Mutating a nanobody against a release factor methyltransferase

The target is peptide chain release factor N(5)-glutamine methyltransferase from Burkholderiales.

Target sequence: MTLLKDLLADPGLPRLEARMLAEHVLGRSRAWLLAHDTDPVEPAHEAAWRQLAARRLAGEPMAYLLGGREFMGHWYALTPDVLIPRPDTELLVETALHWLQGRAAPRVLDLGTGSGAIAVSVALGCPQAEVTATDLSAAALAVAEGNAQRLGARGFEPRGALTDENDGLAALARIAGGAPGRL

Starting nanobody (the binder), numbered sequentially rather than by an antibody scheme: QVQLQESGGGLVQAGGSLRLSCAASGRTSSIFIMGWFRQAPGKEREFVATVLSSSTDAVYADFVKGRFTLSRDNAKNMVYLQMNSLKPEDTAVYYCGADVRTYSGPPPTISYYWGQGTQVTVSS

This is the structural model for those sequences.
């Protein structure tokens, strides 16, 4: 019988990562895990934890194992169909939001949106903006749309292809680097 | 809001085979774990075989490993359990189970969904 503390103290993983996987698998906070560390773990949850731990040891990023990550203060769902947003990309969003201040109905374009991290974050920070997000990957657009809906981003429009309508555009946002969904 | 429906149970002689099927419907994109559990009379429900939605490799309980094979068809939202070399001690109600994740922030909220169960009876 495996106890929760046995997973949390597993010598194969850093303690932080072992805990994060347990929080994910059990759906419980850090405080709950510490208070219940002597509880037995259900066999299916133990098996899930061990499979994720093995994938981590083989080099899979934590964000894909957890199915998401935090970006701009929001949880974004992620699958291998999209790139993991980098923390330094938050500066791009902050800069875009600064330039959008005071504009009545800006239009924003996010090329190769991936998870939607940039487009959705801009839409959340600037509710008056009309944000269009493009990607060649239908799977990536589905991830982005799911994030927009779950986070309540208004004015978000996913598109497989975009015609730039010149009228009314105030700013364009672009993903730096080689996003696979560019046209 | 996931619904699970099992089929394929029945009576079989020892050494025989059965294939269980589980159809998932509703908001299936949030399923994290799906698989099979069983409960014999007077015993607790026990894990048989599960698969993560993000993996092709199933995990099996020690007592059924090698005799049962879990497979899935993502296009149909189906999970199958091929049970070979059945023994009388495999007699139980077999349940399809799904573990669904929702996020409004970490940690996720887990909802568990179960089918109605299908009886498997293995005669000696």
């Amino acid at each position: 019988m495996t106890l929760l503390k046995d997973l949390l103290a597993d010598p194969g993983l850093p303690r932080l990562e072992a805990r994060m996987l347990a929080e994910h698998v059990l759906g419980r906070s850090r405080a709950w895990l510490l208070a219940h560390d002597t509880d037995p773990v259900e066999p299916a949850h133990e098996a899930a934890w061990r499979q994720l731990a093995a994938r981590r040891l083989a080099g899979e990023p934590m964000a894909y194992l957890l199915g998401g990550r935090e970006f701009m203060g929001h949880w974004y769902a992620l699958t291998p169909d999209v790139l993991i947003p980098r923390p330094d990309t938050e500066l791009l969003v902050e800069t875009a939001l600064h330039w959008l201040q005071g504009r009545a109905a800006p239009r924003v374009l996010d090329l190769g949106t991936g998870s939607g991290a940039i487009a959705v974050s801009v839409a959340l920070g600037c509710p008056q903006a009309e944000v269009t997000a493009t990607d060649l990957s239908a799977a990536a657009l589905a991830v982005a749309e799911g994030n927009a809906q779950r986070l309540g981003a208004r004015g978000f429009e996913p598109r497989g292809a975009l015609t730039d309508e010149n009228d009314g555009l105030a700013a364009l946002a672009r993903i730096a680097g080689g996003a696979p969904g560019r046209l | 809001q996931v619904q699970l429906q099992e089929s394929g149970g029945g009576l079989v002689q020892a050494g025989g085979s059965l294939r269980l099927s589980c159809a998932a419907s509703g908001r299936t994109s949030s399923i994290f774990i799906m698989g099979w559990f069983r409960q014999a009379p007077g015993k607790e429900r026990e894990f048989v075989a599960t698969v993560l939605s993000s993996s092709t490799d199933a995990v099996y309980a020690d007592f059924v490993k090698g005799r049962f094979t879990l497979s899935r068809d993502n296009a149909k939202n189906m999970v199958y359990l091929q049970m070979n070399s059945l023994k009388p001690e495999d007699t139980a109600v077999y349940y399809c189970g799904a573990d669904v994740r929702t996020y409004s922030g970490p940690p996720p909220t887990i909802s568990y969904y179960w089918g109605q169960g299908t009886q498997v009876t293995v005669s000696s």

All structures and binding effects described here come from computed models of the complex, not from measurements.

Variant 1. From what the model says, combining Leu52Phe in CDR2 with Asp99Tyr and Ile110Thr in CDR3 likely diminishes binding severely. In the starting design, binder Leu52 rests against target Ala48, Gln51 and Leu52, Asp99 hydrogen-bonds to target His45, and Ile110 covers target Leu26 and Gly27. The variant cannot be placed reliably on the target, and with three contact sites altered, no single mutation can be blamed. The starting design remains the current lead.

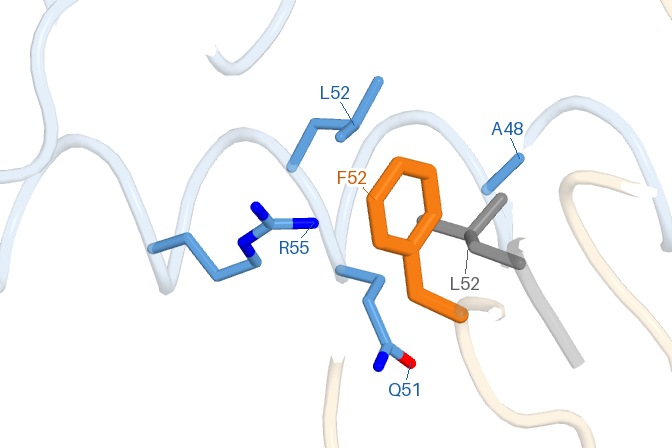
Leu52Phe beside target Ala48, Gln51, Leu52 and Arg55, with the old side chain gray, the new one orange and target residues blue, as in all close-ups. Throughout, dashed lines are the polar contacts of just the one model drawn; the text counts only contacts that most of the models share.

Variant 2. Swapped into the current lead, Phe32Tyr in CDR1 is predicted to impair binding greatly. Binder Phe32 lies against His24 and Val25 on a target helix, whereas the tyrosine version has no dependable binding position. Tyrosine adds only a hydroxyl, so the site may lack either the room or a hydrogen-bond partner for it. Phe32 stays.

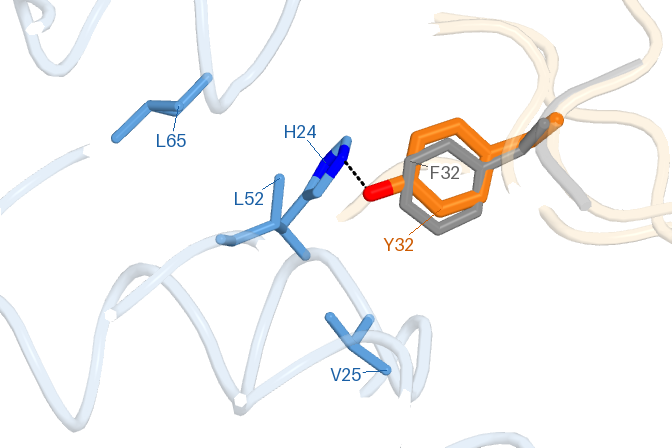
Phe32Tyr with target His24, Val25, Leu52 and Leu65.

Variant 3. Predicted affinity for the Phe32Ile variant goes down sharply. Isoleucine is still hydrophobic, but it is shorter and branched, and the model again finds no convincing complex. Together with the tyrosine result, this suggests that target His24 and Val25 suit a flat, nonpolar ring of phenylalanine's size. The mutation is dropped.

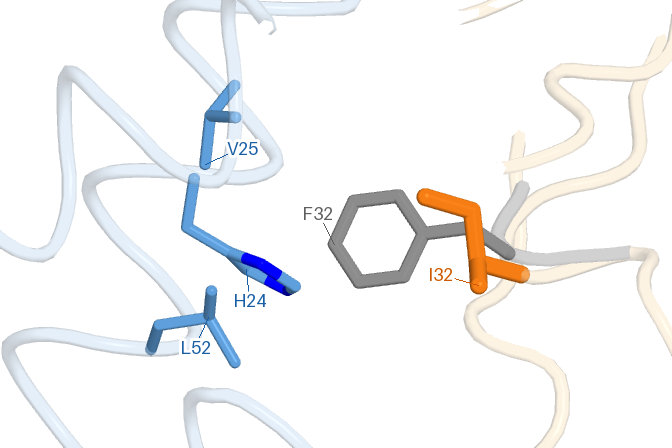
Phe32Ile overlaid on the earlier design's pose, with target His24, Val25 and Leu52.

Variant 4. The computed binding call for Ile33Leu in CDR1 is a gain. Isoleucine only grazes target Ala44, His45 and Ala48, and leucine keeps just the light contact with the two alanines, so the contacts do not explain the improvement. Moving the side chain's branch away from the backbone may let the loop settle more comfortably. This variant becomes the current lead.

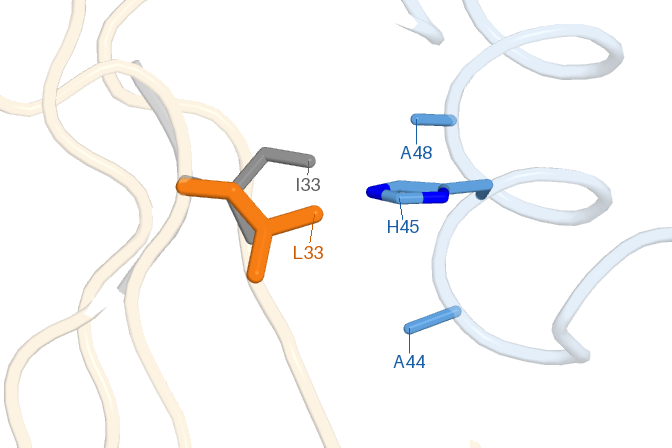
Ile33Leu next to target Ala44, His45 and Ala48.

Variant 5. Carrying Leu52Trp, the modelled complex appears far less stable than the current lead. The binder's leucine fits against Gln51 and Leu52 on a target helix, but with tryptophan no clear binding arrangement emerges. The double ring is probably too bulky here, a reading that also fits variant 1, although phenylalanine came with other mutations there. The leucine is kept.

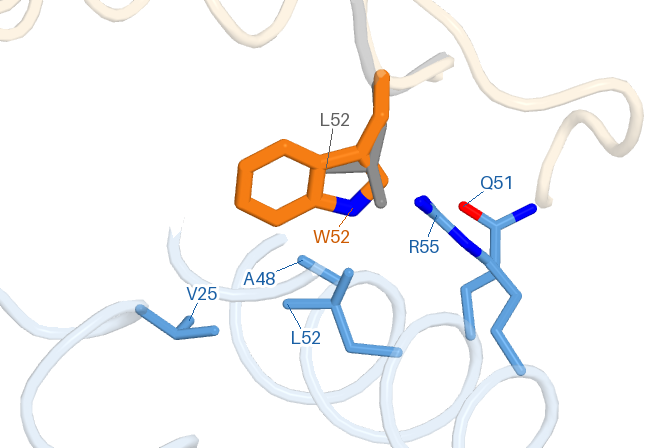
Leu52Trp overlaid on the earlier design's pose, with target Val25, Ala48, Gln51, Leu52 and Arg55.

Variant 6. According to the model, Tyr103Trp in CDR3 likely enhances binding. The tyrosine leans on target Trp75, while the tryptophan lies against target Arg150 instead. A broad aromatic ring is a good partner for arginine's flat, positively charged end, which may outweigh the packing that binder Arg101 loses with target Val25. Tyr103Trp joins Ile33Leu in the current lead.

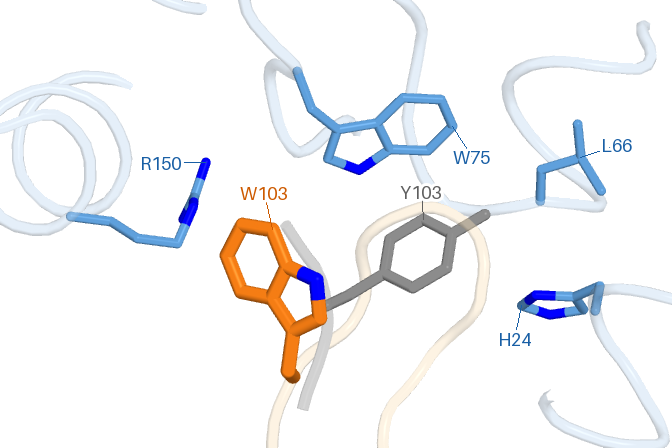
Tyr103Trp with target His24, Leu66, Trp75 and Arg150.

Variant 7. Introduced into the current lead, Ser55Lys in CDR2 is expected to impair binding severely. Binder Ser55 hydrogen-bonds to target Gln51, and with lysine the nanobody's placement becomes uncertain. One plausible cause is repulsion, since the mutation puts a long, positively charged side chain near target Arg55. The serine stays.

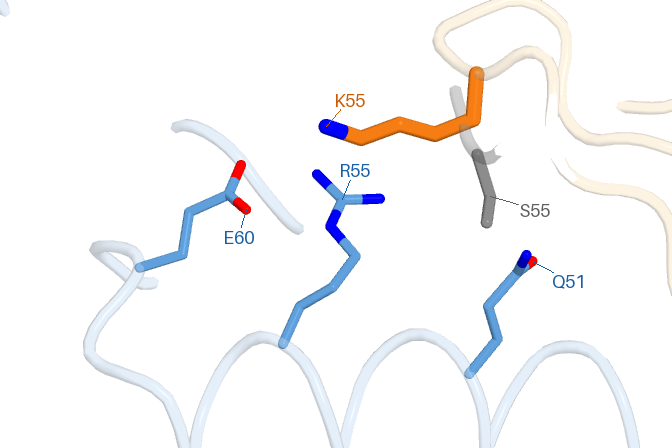
Ser55Lys near target Gln51, Arg55 and Glu60.

Variant 8. Predicted affinity for the variant combining Met34Ile in CDR1 with Asp99Glu and the reversion Trp103Tyr in CDR3 goes up. Binder Asp99 by now only brushes target Val25 and His45, whereas glutamate, one carbon longer, hydrogen-bonds to His45. Position 34 has no consistent target contact before or after, and the restored Tyr103 gives up target Arg150 without finding a lasting partner. Elsewhere, binder Phe32 gains packing with target Val25, binder Leu52 shifts from target Gln51 to Ala48, Ser55 takes over from Ser54 in bonding to target Arg55, and Pro106 leaves target Trp75. Glutamate's reach is an attractive explanation, but this variant alone cannot separate the mutations. All three pass into the current lead.

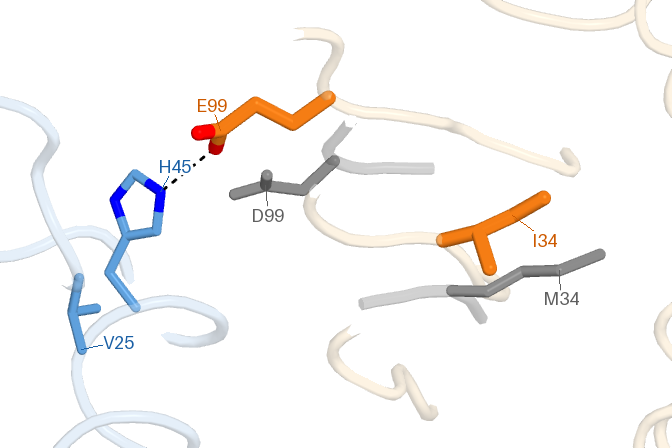
Asp99Glu and Met34Ile, shown with target Val25 and His45.

Variant 9. For the CDR3 mutations Arg101Met, Pro108Ser and Tyr112Leu together, the computed binding call is a large loss. In the current lead, binder Arg101 hydrogen-bonds to the backbone of target His24 and Val25, Pro108 sits on target Gly27, and Tyr112 skims target His45. The variant yields no trustworthy complex. Methionine cannot supply arginine's hydrogen bonds, and serine lacks proline's rigid ring, but the share of each mutation is unknown. None is kept.

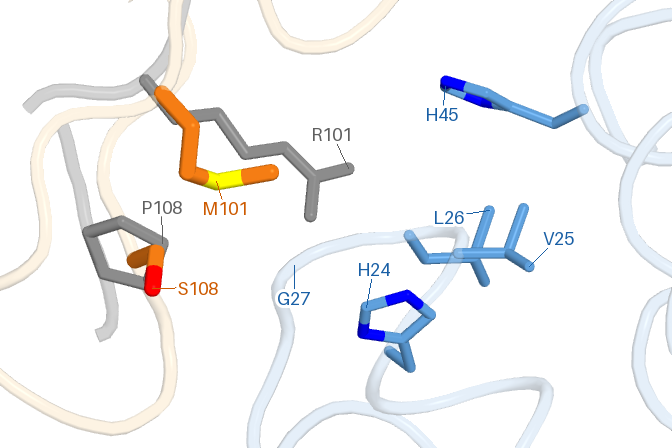
Arg101Met and Pro108Ser overlaid on the earlier design's pose, with target His24, Val25, Leu26, Gly27 and His45.

Variant 10. With Ser55Leu, the predicted complex appears about as stable as the current lead. Serine's hydrogen bonds to target Gln51 and Arg55 give way to glancing contacts with those residues and target Leu52. Exposed hydrogen bonds often contribute little because water can replace them, which may be the case here. Tolerance of leucine also suggests that lysine's problem is its charge or length, rather than simply being larger than serine. The current lead keeps Ser55.

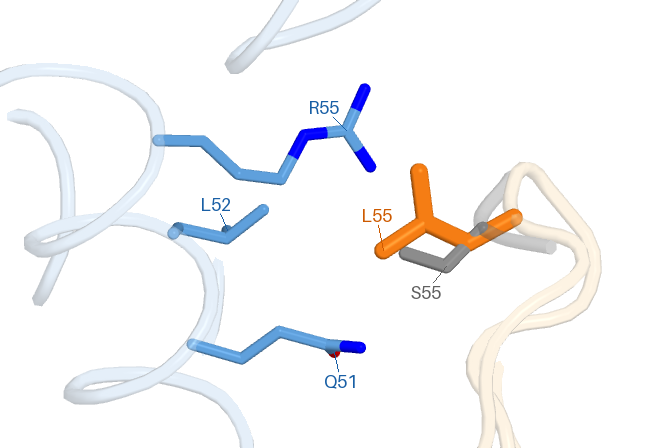
Ser55Leu beside target Gln51, Leu52 and Arg55.

Variant 11. From what the model says, Val59Leu in CDR2 likely diminishes binding. Valine nestles against target Ala47 and Gln51, and leucine keeps both contacts while adding target Ala48. The extra contact does not account for a loss, though the longer side chain may crowd a helix surface that valine already fits. Val59 stays.

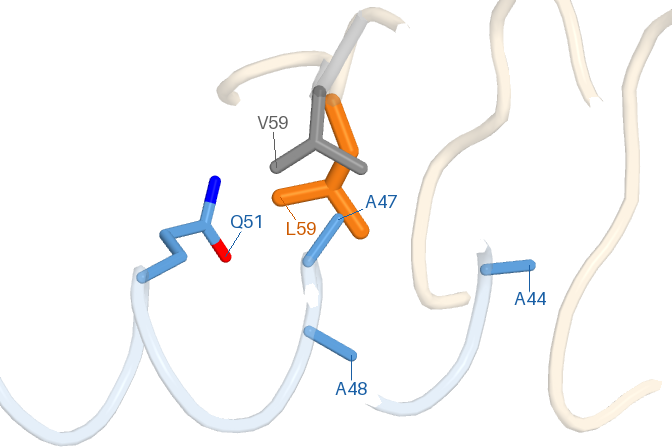
Val59Leu with target Ala44, Ala47, Ala48 and Gln51.

Variant 12. Swapped in together, Leu33Phe, Ser55Gly and Glu99Asp are predicted to impair binding greatly. Binder Phe33 presses on target Ala44 and His45, where leucine only brushes His45. Gly55 loses the hydrogen bonds to target Gln51 and Arg55, and Asp99 trades the bond to target His45 for a faint contact. Binder Phe32 gains target Ala48 and Leu52, and binder Leu52 gains target Gln51, while framework Phe47 loses target Ala47. The added packing may not make up for the lost polar contacts, but the three effects cannot be separated. The current lead is unchanged.

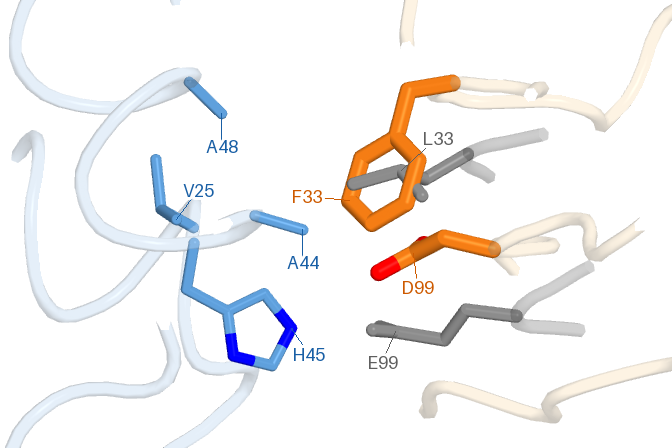
Leu33Phe and Glu99Asp with target Val25, Ala44, His45 and Ala48.

Variant 13. Predicted affinity for the Thr50Ser variant stays about the same. Either side chain at this CDR2 position makes only marginal contact with target Ala44, so threonine's extra methyl group seems to matter little. The current lead retains Thr50.

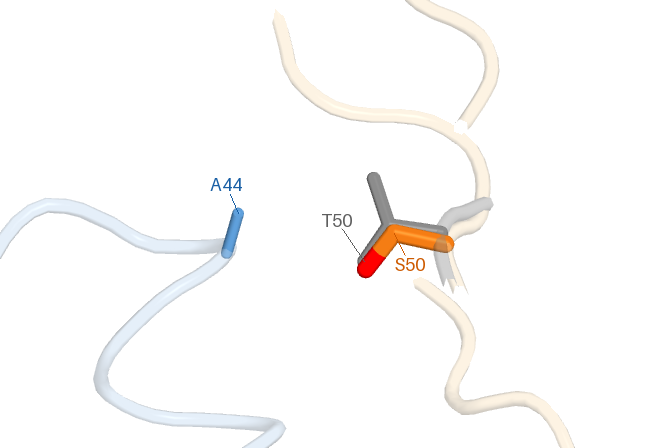
Thr50Ser next to target Ala44.

Variant 14. The computed binding call for Glu99Asp alone is a loss. The shorter side chain gives up the hydrogen bond to target His45 and holds no steady contact. Its neighbors adjust too: binder Phe32 trades target Val25 for Leu52, and binder Leu52 and Ser54 pick up target Gln51 and Arg55, respectively. Binder Phe47 loses target Ala47, and Ser55 loses its bond to target Gln51. Because position 99 is isolated here, the result supports the idea that glutamate's reach contributes to the gain in variant 8. Glu99 stays.

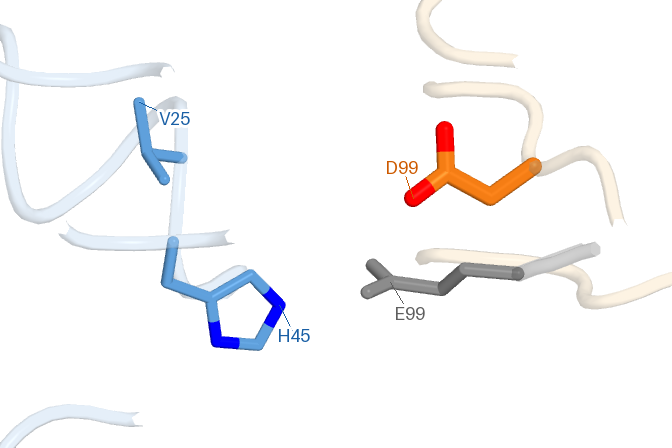
Glu99Asp with target Val25 and His45.

Variant 15. Carrying Leu33Ile, Asp57Ser and Arg101Leu, the modelled complex appears much less stable than the current lead. Binder Ile33 lightly contacts target Ala44, His45 and Ala48, and Ser57 in CDR2 preserves the backbone hydrogen bond with target Gln51. Leu101 rests on target His24 but loses arginine's bonds to the backbone of His24 and Val25. Elsewhere, binder Leu52 gains target Gln51, Tyr103 gains target Trp75, Phe47 loses target Ala47, and the bond to target Arg55 passes from Ser55 to Ser54. Losing Arg101 is a likely contributor, as in variant 9, but this variant also undoes the favorable Ile33Leu. It is set aside.

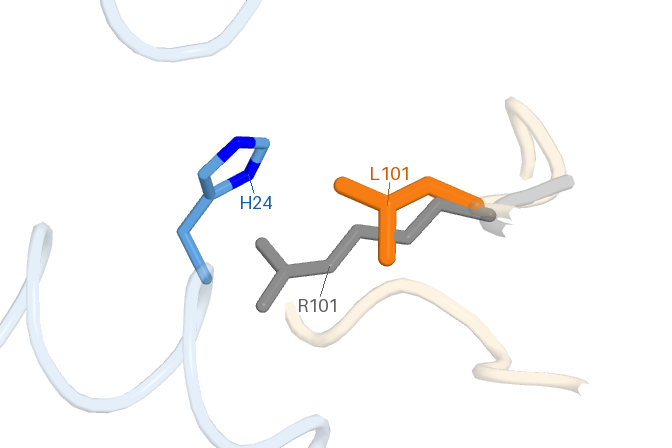
Arg101Leu beside target His24, with the old binder overlaid on the new pose.

Variant 16. According to the model, the combination of Leu33Arg, Ser55Asp and Ile110Ser likely diminishes binding severely. In the current lead, binder Leu33 grazes target His45, Ser55 bonds to target Gln51 and Arg55, and Ile110 covers target Gly27. The variant has no reliable structure on the target to compare with these. A large charged residue near the target's alanines could be costly, as could losing nonpolar cover over its Gly27, but neither is tested alone. The current lead stands.

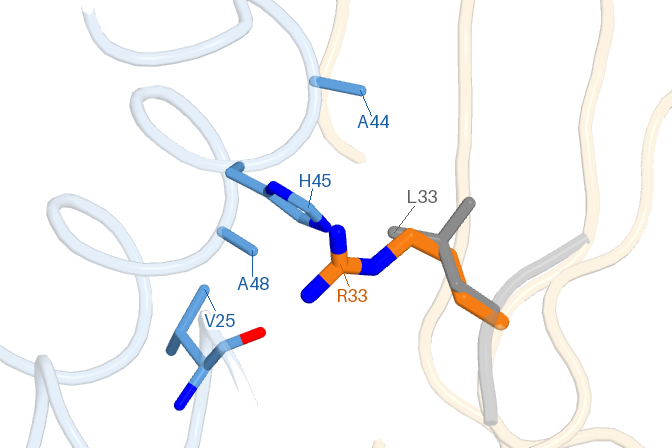
Leu33Arg overlaid on the earlier design's pose, with target Val25, Ala44, His45 and Ala48.

The best design overall is variant 8, which differs from the start by Ile33Leu, Met34Ile and Asp99Glu. Its interface is modelled with confidence, and its predicted binding is far better than that of the starting design.

Final sequence: QVQLQESGGGLVQAGGSLRLSCAASGRTSSIFLIGWFRQAPGKEREFVATVLSSSTDAVYADFVKGRFTLSRDNAKNMVYLQMNSLKPEDTAVYYCGAEVRTYSGPPPTISYYWGQGTQVTVSS

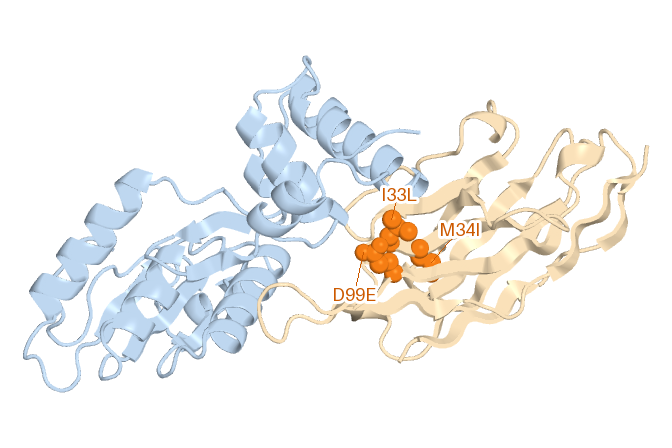
The whole final complex, with the target pale blue, the binder pale orange and the side chains that differ from the start as orange spheres.

Against this target, the predictions favor closely sized nonpolar side chains on the helical surfaces. The clearest cases are binder Phe32 against target His24 and Val25, binder Leu52 against target Ala48 and Leu52, and binder Val59 against target Ala47 and Gln51. Leucine is also preferred to isoleucine at binder position 33. Framework Phe47 covers target Pro43, Ala44 and Ala47 but is never mutated, while binder Pro108 and Ile110, over the target loop at Gly27, are changed only in unfavorable combinations.

Among polar contacts, the predictions favor glutamate at binder position 99, long enough to reach target His45. They probably also favor arginine at 101 for bonding to the target backbone at His24 and Val25, although that evidence comes from combined mutations. There is more freedom at binder position 50 (threonine or serine) and position 55 (serine or leucine). Tryptophan at 103 helps in an earlier lead, but the best design does without it.

The models argue against tyrosine or isoleucine at binder position 32, tryptophan at 52, lysine at 55, leucine at 59 and aspartate at 99. Overall, they favor side chains of matching shape and reach over those that simply touch more of the target.